The binder covers a surface of a hexapeptide transferase from a Deltaproteobacteria bacterium that is built mostly from helices and loops. Exposed hydrophobic side chains lie among acidic ones, with a glycine-rich loop to one side.

The target sequence is: MKKLVLVGGGGHAKVLAGELMRLGEYGLLGYTALHDAGPLLGLPFLGGDEILAGIIRSHPGCAAALGIGTVNTSEFRKAVFLSLRDQGFEFPAIISPHAVVGEETALGDATVVFAGAVVNPGVRFGRGVIVNTNASVDHDGQIGDFVHIAPGATLSGGVSVGDFSFIGTGASLIQGVRIGSKCLIGAGAVVTKDCLEAGTYVGVPARRKG

The starting design, a 65-residue minibinder, is: MKLGVYSKAAVDYLLSKYSDNPDIQREVREYARKIEKSDGGTSYQLLKELLKQFDPDVYDSFLKN

Co-folded model of the target and the binder:
């Protein structure tokens, strides 16, 4: 059974830990973080930076799950991903057993699809994407690297989303809209036109905030 | 000596974020050198100080993760 270390010890890591336990596909070693917050759903704290090199030596090709949550449109999660990859960790895509992922999908390294999410055929995801609880991405969507599709967001067919964008909780995007890089779509926003310029878009219909 | 995963990520991130600010880049590199020479407890405190100073939002998220 391939070994996996969970990198991060907060709320996002807790959700990932639950999904990994339900999957039962990995030998879960525990979690790493900057401090010991006690067991994470029973997973032991393994240490911080000092322990990760030892883990990869003991388990060559060990998997890692990126348990650091999204911070707005920041590139911090990518920096953590690259730092771990440089150490030799592998990053499988992780799909909840309670998600639906259709045919012809592509999922980049470290991409996760949580419970209740529906991904229809032909969707392509970059690396480090979060398709959060009950989100849906309809046919032929094109999702960049390190995009967060927050809980309950609904993306219609043919939607594209640039790198590092955050699609807020319960937001709705109509067919074919294009979202640029580093765009934050506010919770509950209804996007009826392209949002190409980096920035925050809110409301019904969504408009860029000045 | 090399930085650990979290420290390297934070340093690389901040150097990129402040690519147009040589003074902040110098400060970030000073922190990186101090972190490389310290043990786990001191390294952790220096990393927190670095993030708190130059990106409070990432600092807040990092503490919660």
């Amino acid at each position: 059974m391939k070994k996996l270390v969970l990198v991060g010890g907060g709320g996002h890591a807790k959700v990932l830990a639950g999904e990994l336990m339900r999957l039962g596909e990995y030998g879960l070693l525990g979690y790493t973080a900057l401090h010991d917050a006690g067991p994470l759903l029973g997973l032991p704290f393994l240490g911080g930076d000092e322990i990760l090199a030892g883990i990869i030596r003991s388990h060559p090709g060990c998997a890692a799950a990126l348990g650091i949550g999204t911070v707005n449109t920041s590139e911090f999660r990518k920096a953590v991903f690259l730092s771990l990859r440089d150490q030799g960790f592998e990053f499988p895509a992780i799909i909840s057993p309670h998600a639906v992922v259709g045919e012809e999908t592509a999922l980049g390294d470290a991409t996760v699809v949580f419970a209740g999410a529906v991904v229809n055929p032909g969707v392509r995801f970059g690396r480090g994407v979060i398709v959060n609880t009950n989100a849906s991405v309809d046919h032929d969507g094109q999702i960049g690297d390190f995009v967060h599709i927050a809980p309950g967001a609904t993306l219609s067919g043919g939607v594209s989303v640039g790198d590092f964008s955050f699609i807020g909780t319960g937001a709705s995007l109509i067919q074919g809209v294009r979202i640029g890089s580093k765009c934050l779509i506010g919770a509950g926003a209804v996007v009826t036109k392209d949002c190409l310029e980096a920035g925050t878009y809110v409301g019904v219909p969504a408009r860029r905030k000045g | 000596m090399k930085l650990g995963v979290y420290s390297k990520a934070a340093v690389d991130y901040l150097l990129s974020k402040y690519s147009d600010n040589p003074d902040i880049q110098r400060e970030v590199r000073e922190y990186a050198r101090k972190i490389e020479k310290s043990d786990g407890g001191t390294s952790y405190q220096l990393l927190k100080e670095l993030l708190k100073q130059f990106d409070p939002d990432v600092y807040d998220s990092f503490l919660k993760n």

The binder's first helix lies against the target's Asp49 and the stretch from Ser74 to Gln87. Its third helix meets the target's Leu34 and His35, and its fourth rests on Leu34, Ile68, Val71 and Phe76. None of these binders has been made or assayed, so every structure and outcome here is computed. Each round alters the best design so far, called the reference, which at first is the starting design.

## Round 1: Lys8, Ala10 and Tyr13

The binder's first helix gets glutamate in place of Lys8, proline in place of Ala10 and threonine in place of Tyr13. Lys8 forms a salt bridge with the target's Asp86, Ala10 grazes Phe76, and Tyr13 lies against Ser74, Glu75 and Phe76.

With these changes in place, the binder is predicted to fall far short of the reference. No reliable binding position emerges, so there are no new contacts to read. Any of the three could be responsible: glutamate brings like charges together, proline disrupts helical hydrogen bonding, and threonine covers much less surface than tyrosine.

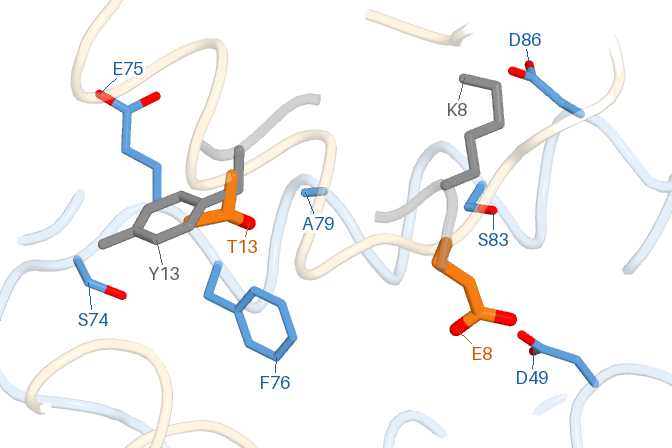
Threonine in place of Tyr13 and glutamate in place of Lys8, laid onto the earlier pose near the target's Glu75, Phe76 and Asp86, with old side chains gray, new ones orange and target residues blue. Each close-up shows one of several predicted models, with close polar atoms joined by dashes; the text follows the consensus of the predictions, so the two can differ.

## Round 2: Leu47

Here the third helix has alanine in place of Leu47, which leans on the target's Leu34.

The variant shows reduced binding in the prediction and is dropped. Ala47 makes no consistent contact. The binder's Tyr44 picks up the target's Gly48 and its Leu51 picks up Phe76, but its Val58 and Ser61 both lose Val71. Shortening the leucine probably removes support for the hydrophobic packing and lets the helices shift.

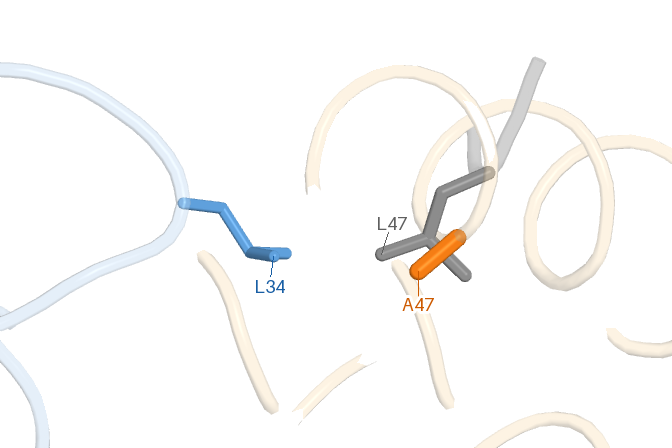
Alanine in place of Leu47, shown with the target's Leu34.

## Round 3: Gly4, Ala9 and Phe62

This round puts asparagine in place of Gly4, threonine in place of Ala9 and isoleucine in place of Phe62. Gly4, just ahead of the first helix, skims the target's Asp49 and Ser83. Ala9 fits against Ala79 and Val80, while Phe62, on the fourth helix, contacts Leu34, Ile68 and Phe76.

These changes are expected to weaken the complex severely, and the reference stands. The variant cannot be placed on the target with confidence. A branched threonine may crowd the space that alanine occupies, but the three effects cannot be separated.

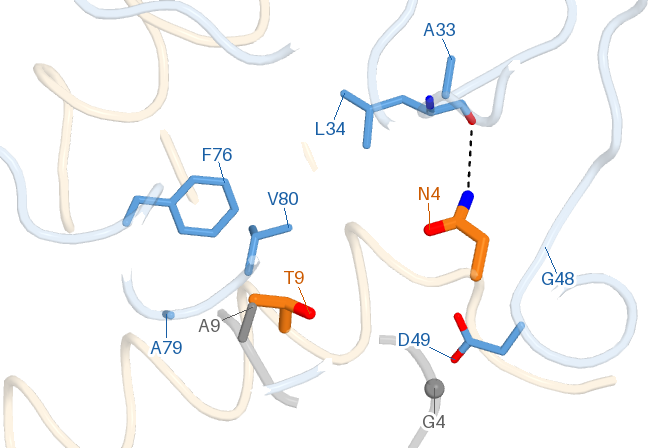
Threonine in place of Ala9 and asparagine in place of Gly4, with target residues including Asp49, Ala79 and Val80.

## Round 4: Asn65

The binder's tail gets glutamine in place of Asn65, whose backbone hydrogen-bonds to that of the target's Gly10.

Swap in glutamine and the predicted binding ends up much like that of the reference, which is kept. Gln65 only brushes the target's Gly10 and His35. The backbone bond seems to cost little when lost, perhaps because a chain end is mobile anyway.

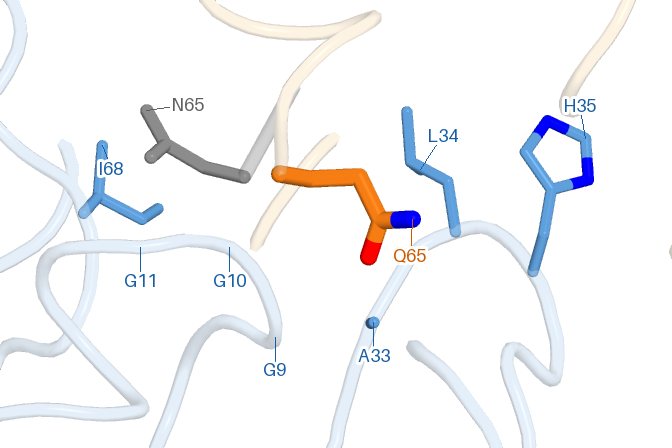
Glutamine in place of Asn65, with target residues including Gly10, His35 and Ile68.

## Round 5: Tyr13

The single change is aspartate in place of Tyr13, the first-helix ring that covers the target's Ser74, Glu75 and Phe76.

With aspartate there, the modelled binder underperforms the reference by a wide margin and is discarded. Asp13 hydrogen-bonds to the target's Ser74 and the backbone of Glu75, and still touches Phe76. Farther along the helix, the binder's Val5 trades Leu52, Ser83 and Gln87 for Asp49 and Val80. The new bonds probably cannot repay the loss of a broad aromatic face, particularly with a negative charge now beside Glu75.

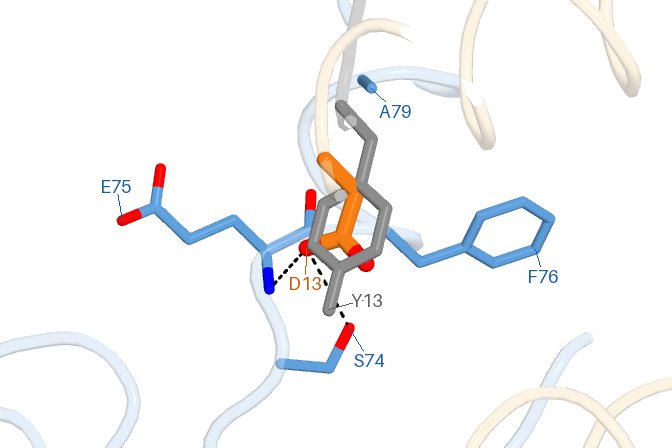
Aspartate in place of Tyr13, with the target's Ser74, Glu75, Phe76 and Ala79.

## Round 6: Tyr44

The third helix takes arginine in place of Tyr44, which rests on the target's Leu34 and hydrogen-bonds to His35.

The arginine variant shows essentially unchanged binding in the calculation and is not adopted. Arg44 keeps the Leu34 contact and exchanges the His35 bond for a salt bridge with the target's Glu50. Its long aliphatic stem can plausibly stand in for the ring, making this an even trade.

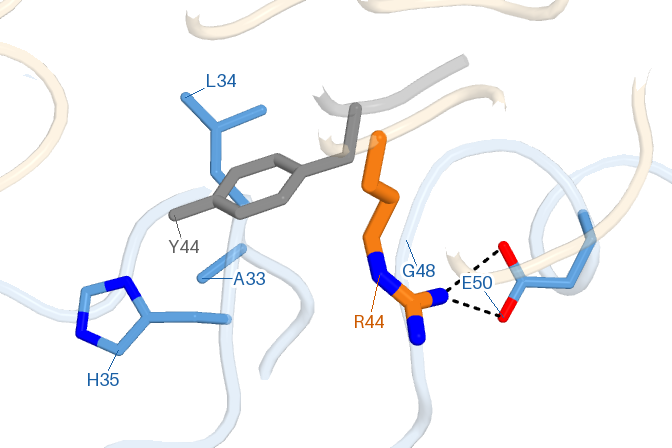
Arginine in place of Tyr44, with target residues including Leu34, His35 and Glu50.

## Round 7: Tyr6, Ser61 and Phe62

Next come isoleucine in place of Tyr6, asparagine in place of Ser61 and leucine in place of Phe62. Tyr6, on the first helix, reaches the target's Val7, Thr32, Ala33, Leu34 and Asp49, hydrogen-bonding to Gly8, Thr32 and Asp49. On the fourth helix, Ser61 touches Val71 and Phe62 meets Leu34, Ile68 and Phe76.

Together these are expected to leave the complex about as stable as before, so the reference stays. Asn61 and Leu62 keep their predecessors' partners, but Ile6 retains only its packing and backbone bond with the target's Asp49. The binder's Lys8 also loses Asp86, and its Leu47 loses Leu34. The contacts do not explain why so much can go at no apparent cost.

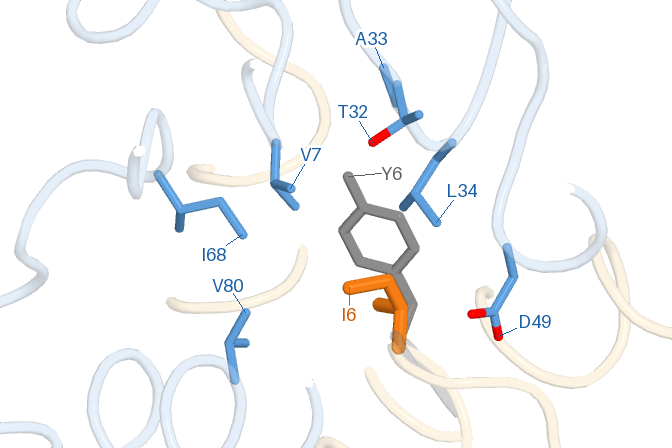
Isoleucine in place of Tyr6, with target residues including Val7, Thr32, Leu34 and Asp49.

## Round 8: Val5, Ser7 and Asp57

This variant has tyrosine in place of Val5, leucine in place of Ser7 and leucine in place of Asp57. On the first helix, Val5 nestles against the target's Leu52, Leu84 and Gln87, with backbone hydrogen bonds involving Asp49 and Ser83. Ser7 bonds to Asp49 through both backbone and side chain. Asp57, on the fourth helix, grazes Val71.

Make these swaps and the result is predicted to be a far weaker binder, so none is kept. Tyr5 reaches the target's Val7 and Thr32, and the binder's Tyr6 loses its hold on both. Leu7 hardly meets Asp49, and Leu57 hardly meets Asn72. Competition between the tyrosines and the loss of serine's bonds to Asp49 are both plausible causes.

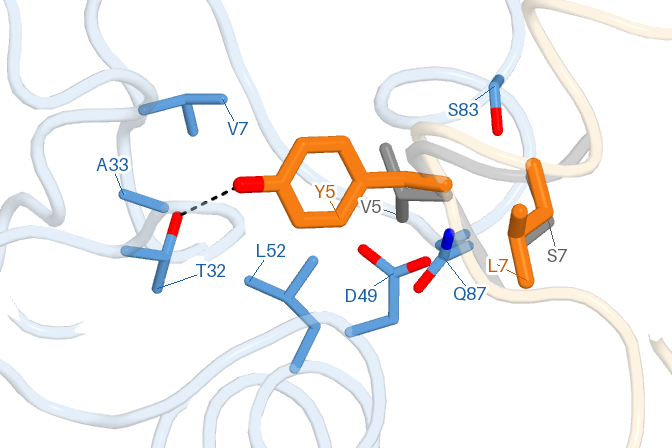
Tyrosine in place of Val5 and leucine in place of Ser7, with target residues including Val7, Thr32, Asp49 and Leu52.

## Round 9: Leu63

Near the end of the fourth helix is valine in place of Leu63, which has only a glancing contact with the target's His35.

With valine in place, the binder appears in the prediction to match the reference, which carries on unaltered. Val63 settles against the target's Leu34. The position is probably too peripheral for this exchange of hydrophobic side chains to matter.

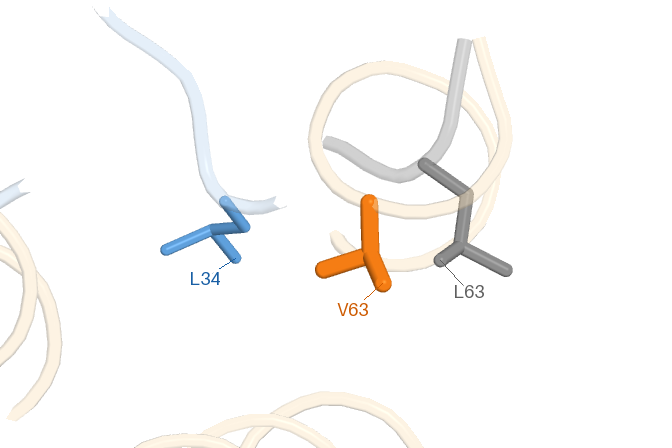
Valine in place of Leu63, shown with the target's Leu34.

## Round 10: Ser7, Asp57 and Phe62

The changes are asparagine in place of Ser7, tyrosine in place of Asp57 and tryptophan in place of Phe62. Ser7 hydrogen-bonds to the target's Asp49, Asp57 skims Val71, and Phe62 sits against Leu34, Ile68 and Phe76.

This variant shows lower predicted binding and is set aside. Asn7 preserves the bonds to the target's Asp49, Tyr57 lies on Val71 and Asn72, and Trp62 keeps phenylalanine's partners. The binder's Leu47 does lose Leu34, but that also happened without penalty in round 7. The larger rings may fit awkwardly, though the contacts give no clear explanation.

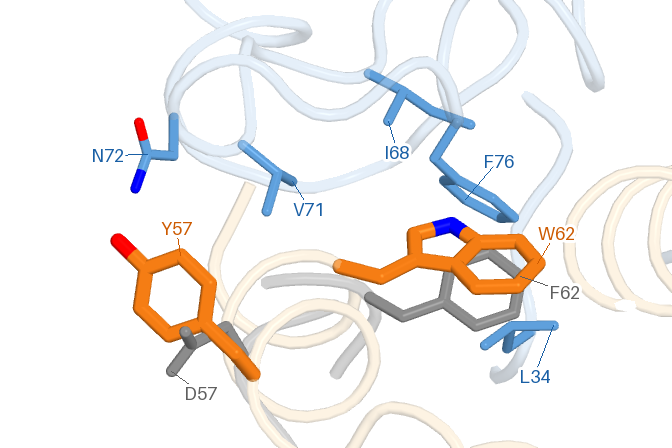
Tryptophan in place of Phe62 and tyrosine in place of Asp57, with the target's Leu34, Ile68, Val71, Asn72 and Phe76.

## Round 11: Gly4, Asp57 and Asn65

Here we have threonine in place of Gly4, glutamate in place of Asp57 and glutamine in place of Asn65. Gly4 only brushes the target's Asp49 and Ser83, Asp57 does the same to Val71, and Asn65 makes its backbone bond with Gly10.

The combination is expected to strengthen the complex, and it becomes the reference. Thr4 hydrogen-bonds to the target's Asp49 and touches Glu50. Glu57 lies on Val71 and bonds to Asn72, while Gln65 contacts Ile68 and bonds to the backbone of Gly69. The binder's Tyr6 shifts from Thr32 and Ala33 toward Ile68 and Val80.

The added reach probably secures the edges of the interface. No single change can take the credit, and glutamine alone made no apparent difference in round 4.

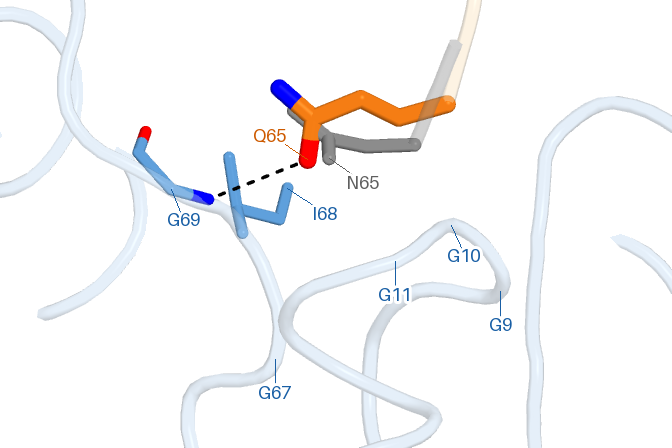
Glutamine in place of Asn65, with target residues including Gly9, Gly10, Ile68 and Gly69.

## Round 12: Ala9, Tyr44 and Glu57

The new reference gets glutamine in place of Ala9, tryptophan in place of Tyr44 and glutamine in place of Glu57. Ala9 faces the target's Ala79 and Val80. Tyr44 rests on Leu34 and now hydrogen-bonds to Asp49 and Glu50, and Glu57 contacts Val71 and Asn72.

Bring these in and the binder ends up much weaker in the prediction, so the reference holds. No dependable arrangement of the complex is found. As in round 3, a larger residue replaces Ala9, which suggests crowding there, although other changes accompany it both times.

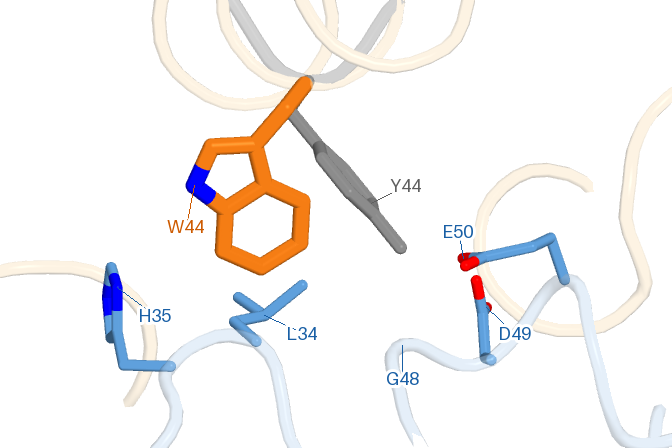
Tryptophan in place of Tyr44, laid onto the earlier pose near target residues including Leu34, Asp49 and Glu50.

## Round 13: Ala10

The first helix receives tryptophan in place of Ala10, which lightly touches the target's Phe76.

With tryptophan in place, the binder is computed to fall well below the reference, by a large margin, and is not kept. It has no convincing position on the target. A light contact need not mean spare room: the indole ring probably collides with the target or with the binder's own helices.

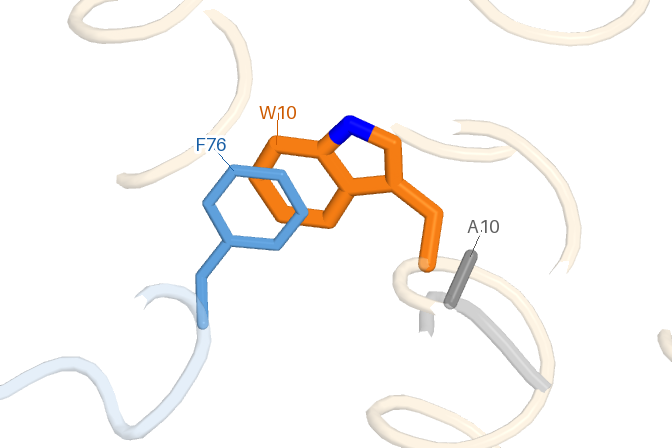
Tryptophan in place of Ala10, shown with the target's Phe76.

## Round 14: Tyr44

Arginine in place of Tyr44 returns, now alongside the round 11 changes. In this setting the tyrosine contacts the target's Leu34 and hydrogen-bonds to Asp49 and Glu50.

The variant shows improved predicted binding and takes over as the reference. Arg44 keeps only the Leu34 contact, without the salt bridge seen in round 6, and the binder's Tyr6 loses Val80. These contacts do not account for the gain. A positive charge may suit the acidic neighborhood, but the same change was neutral earlier, so any benefit seems to depend on the rest of the design.

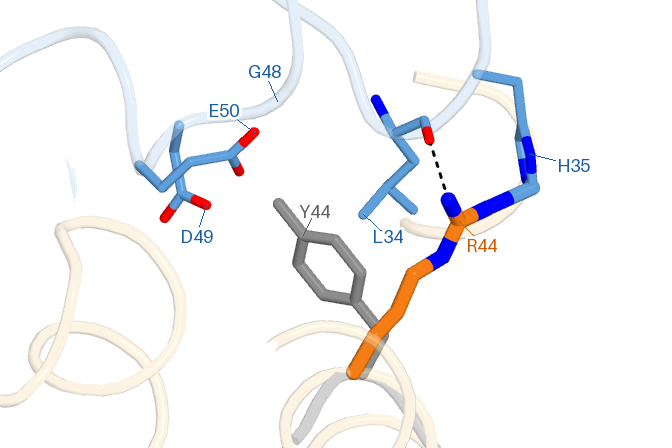
Arginine in place of Tyr44, with target residues including Leu34, Asp49 and Glu50.

## Round 15: Phe62, Leu63 and Lys64

The end of the fourth helix gets leucine in place of Phe62, alanine in place of Leu63 and arginine in place of Lys64. Phe62 sits on the target's Leu34 and Phe76, Leu63 brushes Leu34 and His35, and Lys64 grazes Gly10.

These changes are expected to weaken the complex and are not carried forward. Leu62 keeps the same partners, Ala63 skims the target's His35, and Arg64 has no lasting contact. The binder's Gln65 loses Ile68 and a backbone bond with Gly9, and its Val5 loses Gln87. Since Leu62 was tolerated in round 7, the combination may be loosening the tail.

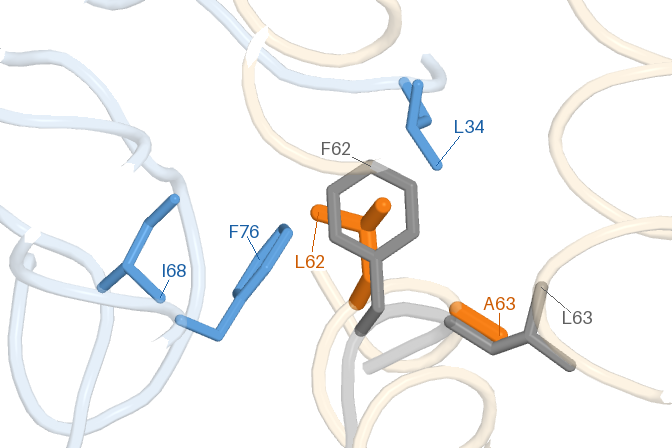
Leucine in place of Phe62 and alanine in place of Leu63, with the target's Leu34, Ile68 and Phe76.

## What this target wants

The best design is the one from round 14, which differs from the start by Thr4, Arg44, Glu57 and Gln65. It is predicted to bind better than the starting design, with a confidently modelled interface.

Its sequence is: MKLTVYSKAAVDYLLSKYSDNPDIQREVREYARKIEKSDGGTSRQLLKELLKQFDPEVYDSFLKQ

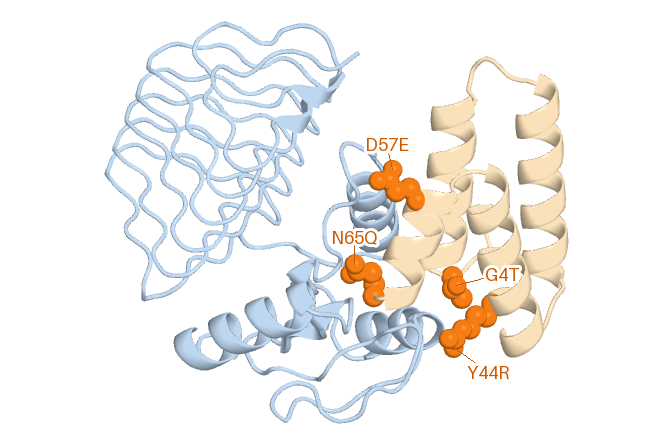
The whole final complex, with the target pale blue, the binder pale orange and the side chains that differ from the start as orange spheres.

The predictions favor a closely fitted first helix. Its opening residues hydrogen-bond to the target's Asp49, a compact Val5 sits against Leu52 and Leu84, and an aromatic Tyr13 covers Ser74 to Phe76. Alanine suits binder position 10 and probably position 9. The binder's Tyr6 and the salt bridge from its Lys8 remain, though neither appears indispensable.

On the other helices, the predictions favor hydrophobic cover for the target's Leu34, Val71 and Phe76 from the binder's Val58 and Phe62, with leucine rather than alanine at position 47. At the edges they favor the polar combination of Thr4, Glu57 and Gln65, and in that setting arginine at position 44.

The clearest things to avoid in the binder are bulk at position 10, aspartate at 13 and a shortened side chain at 47. Larger residues at 5 and 9, proline at 10 and leucine at 7 are also suspect, though each was tried only alongside other changes.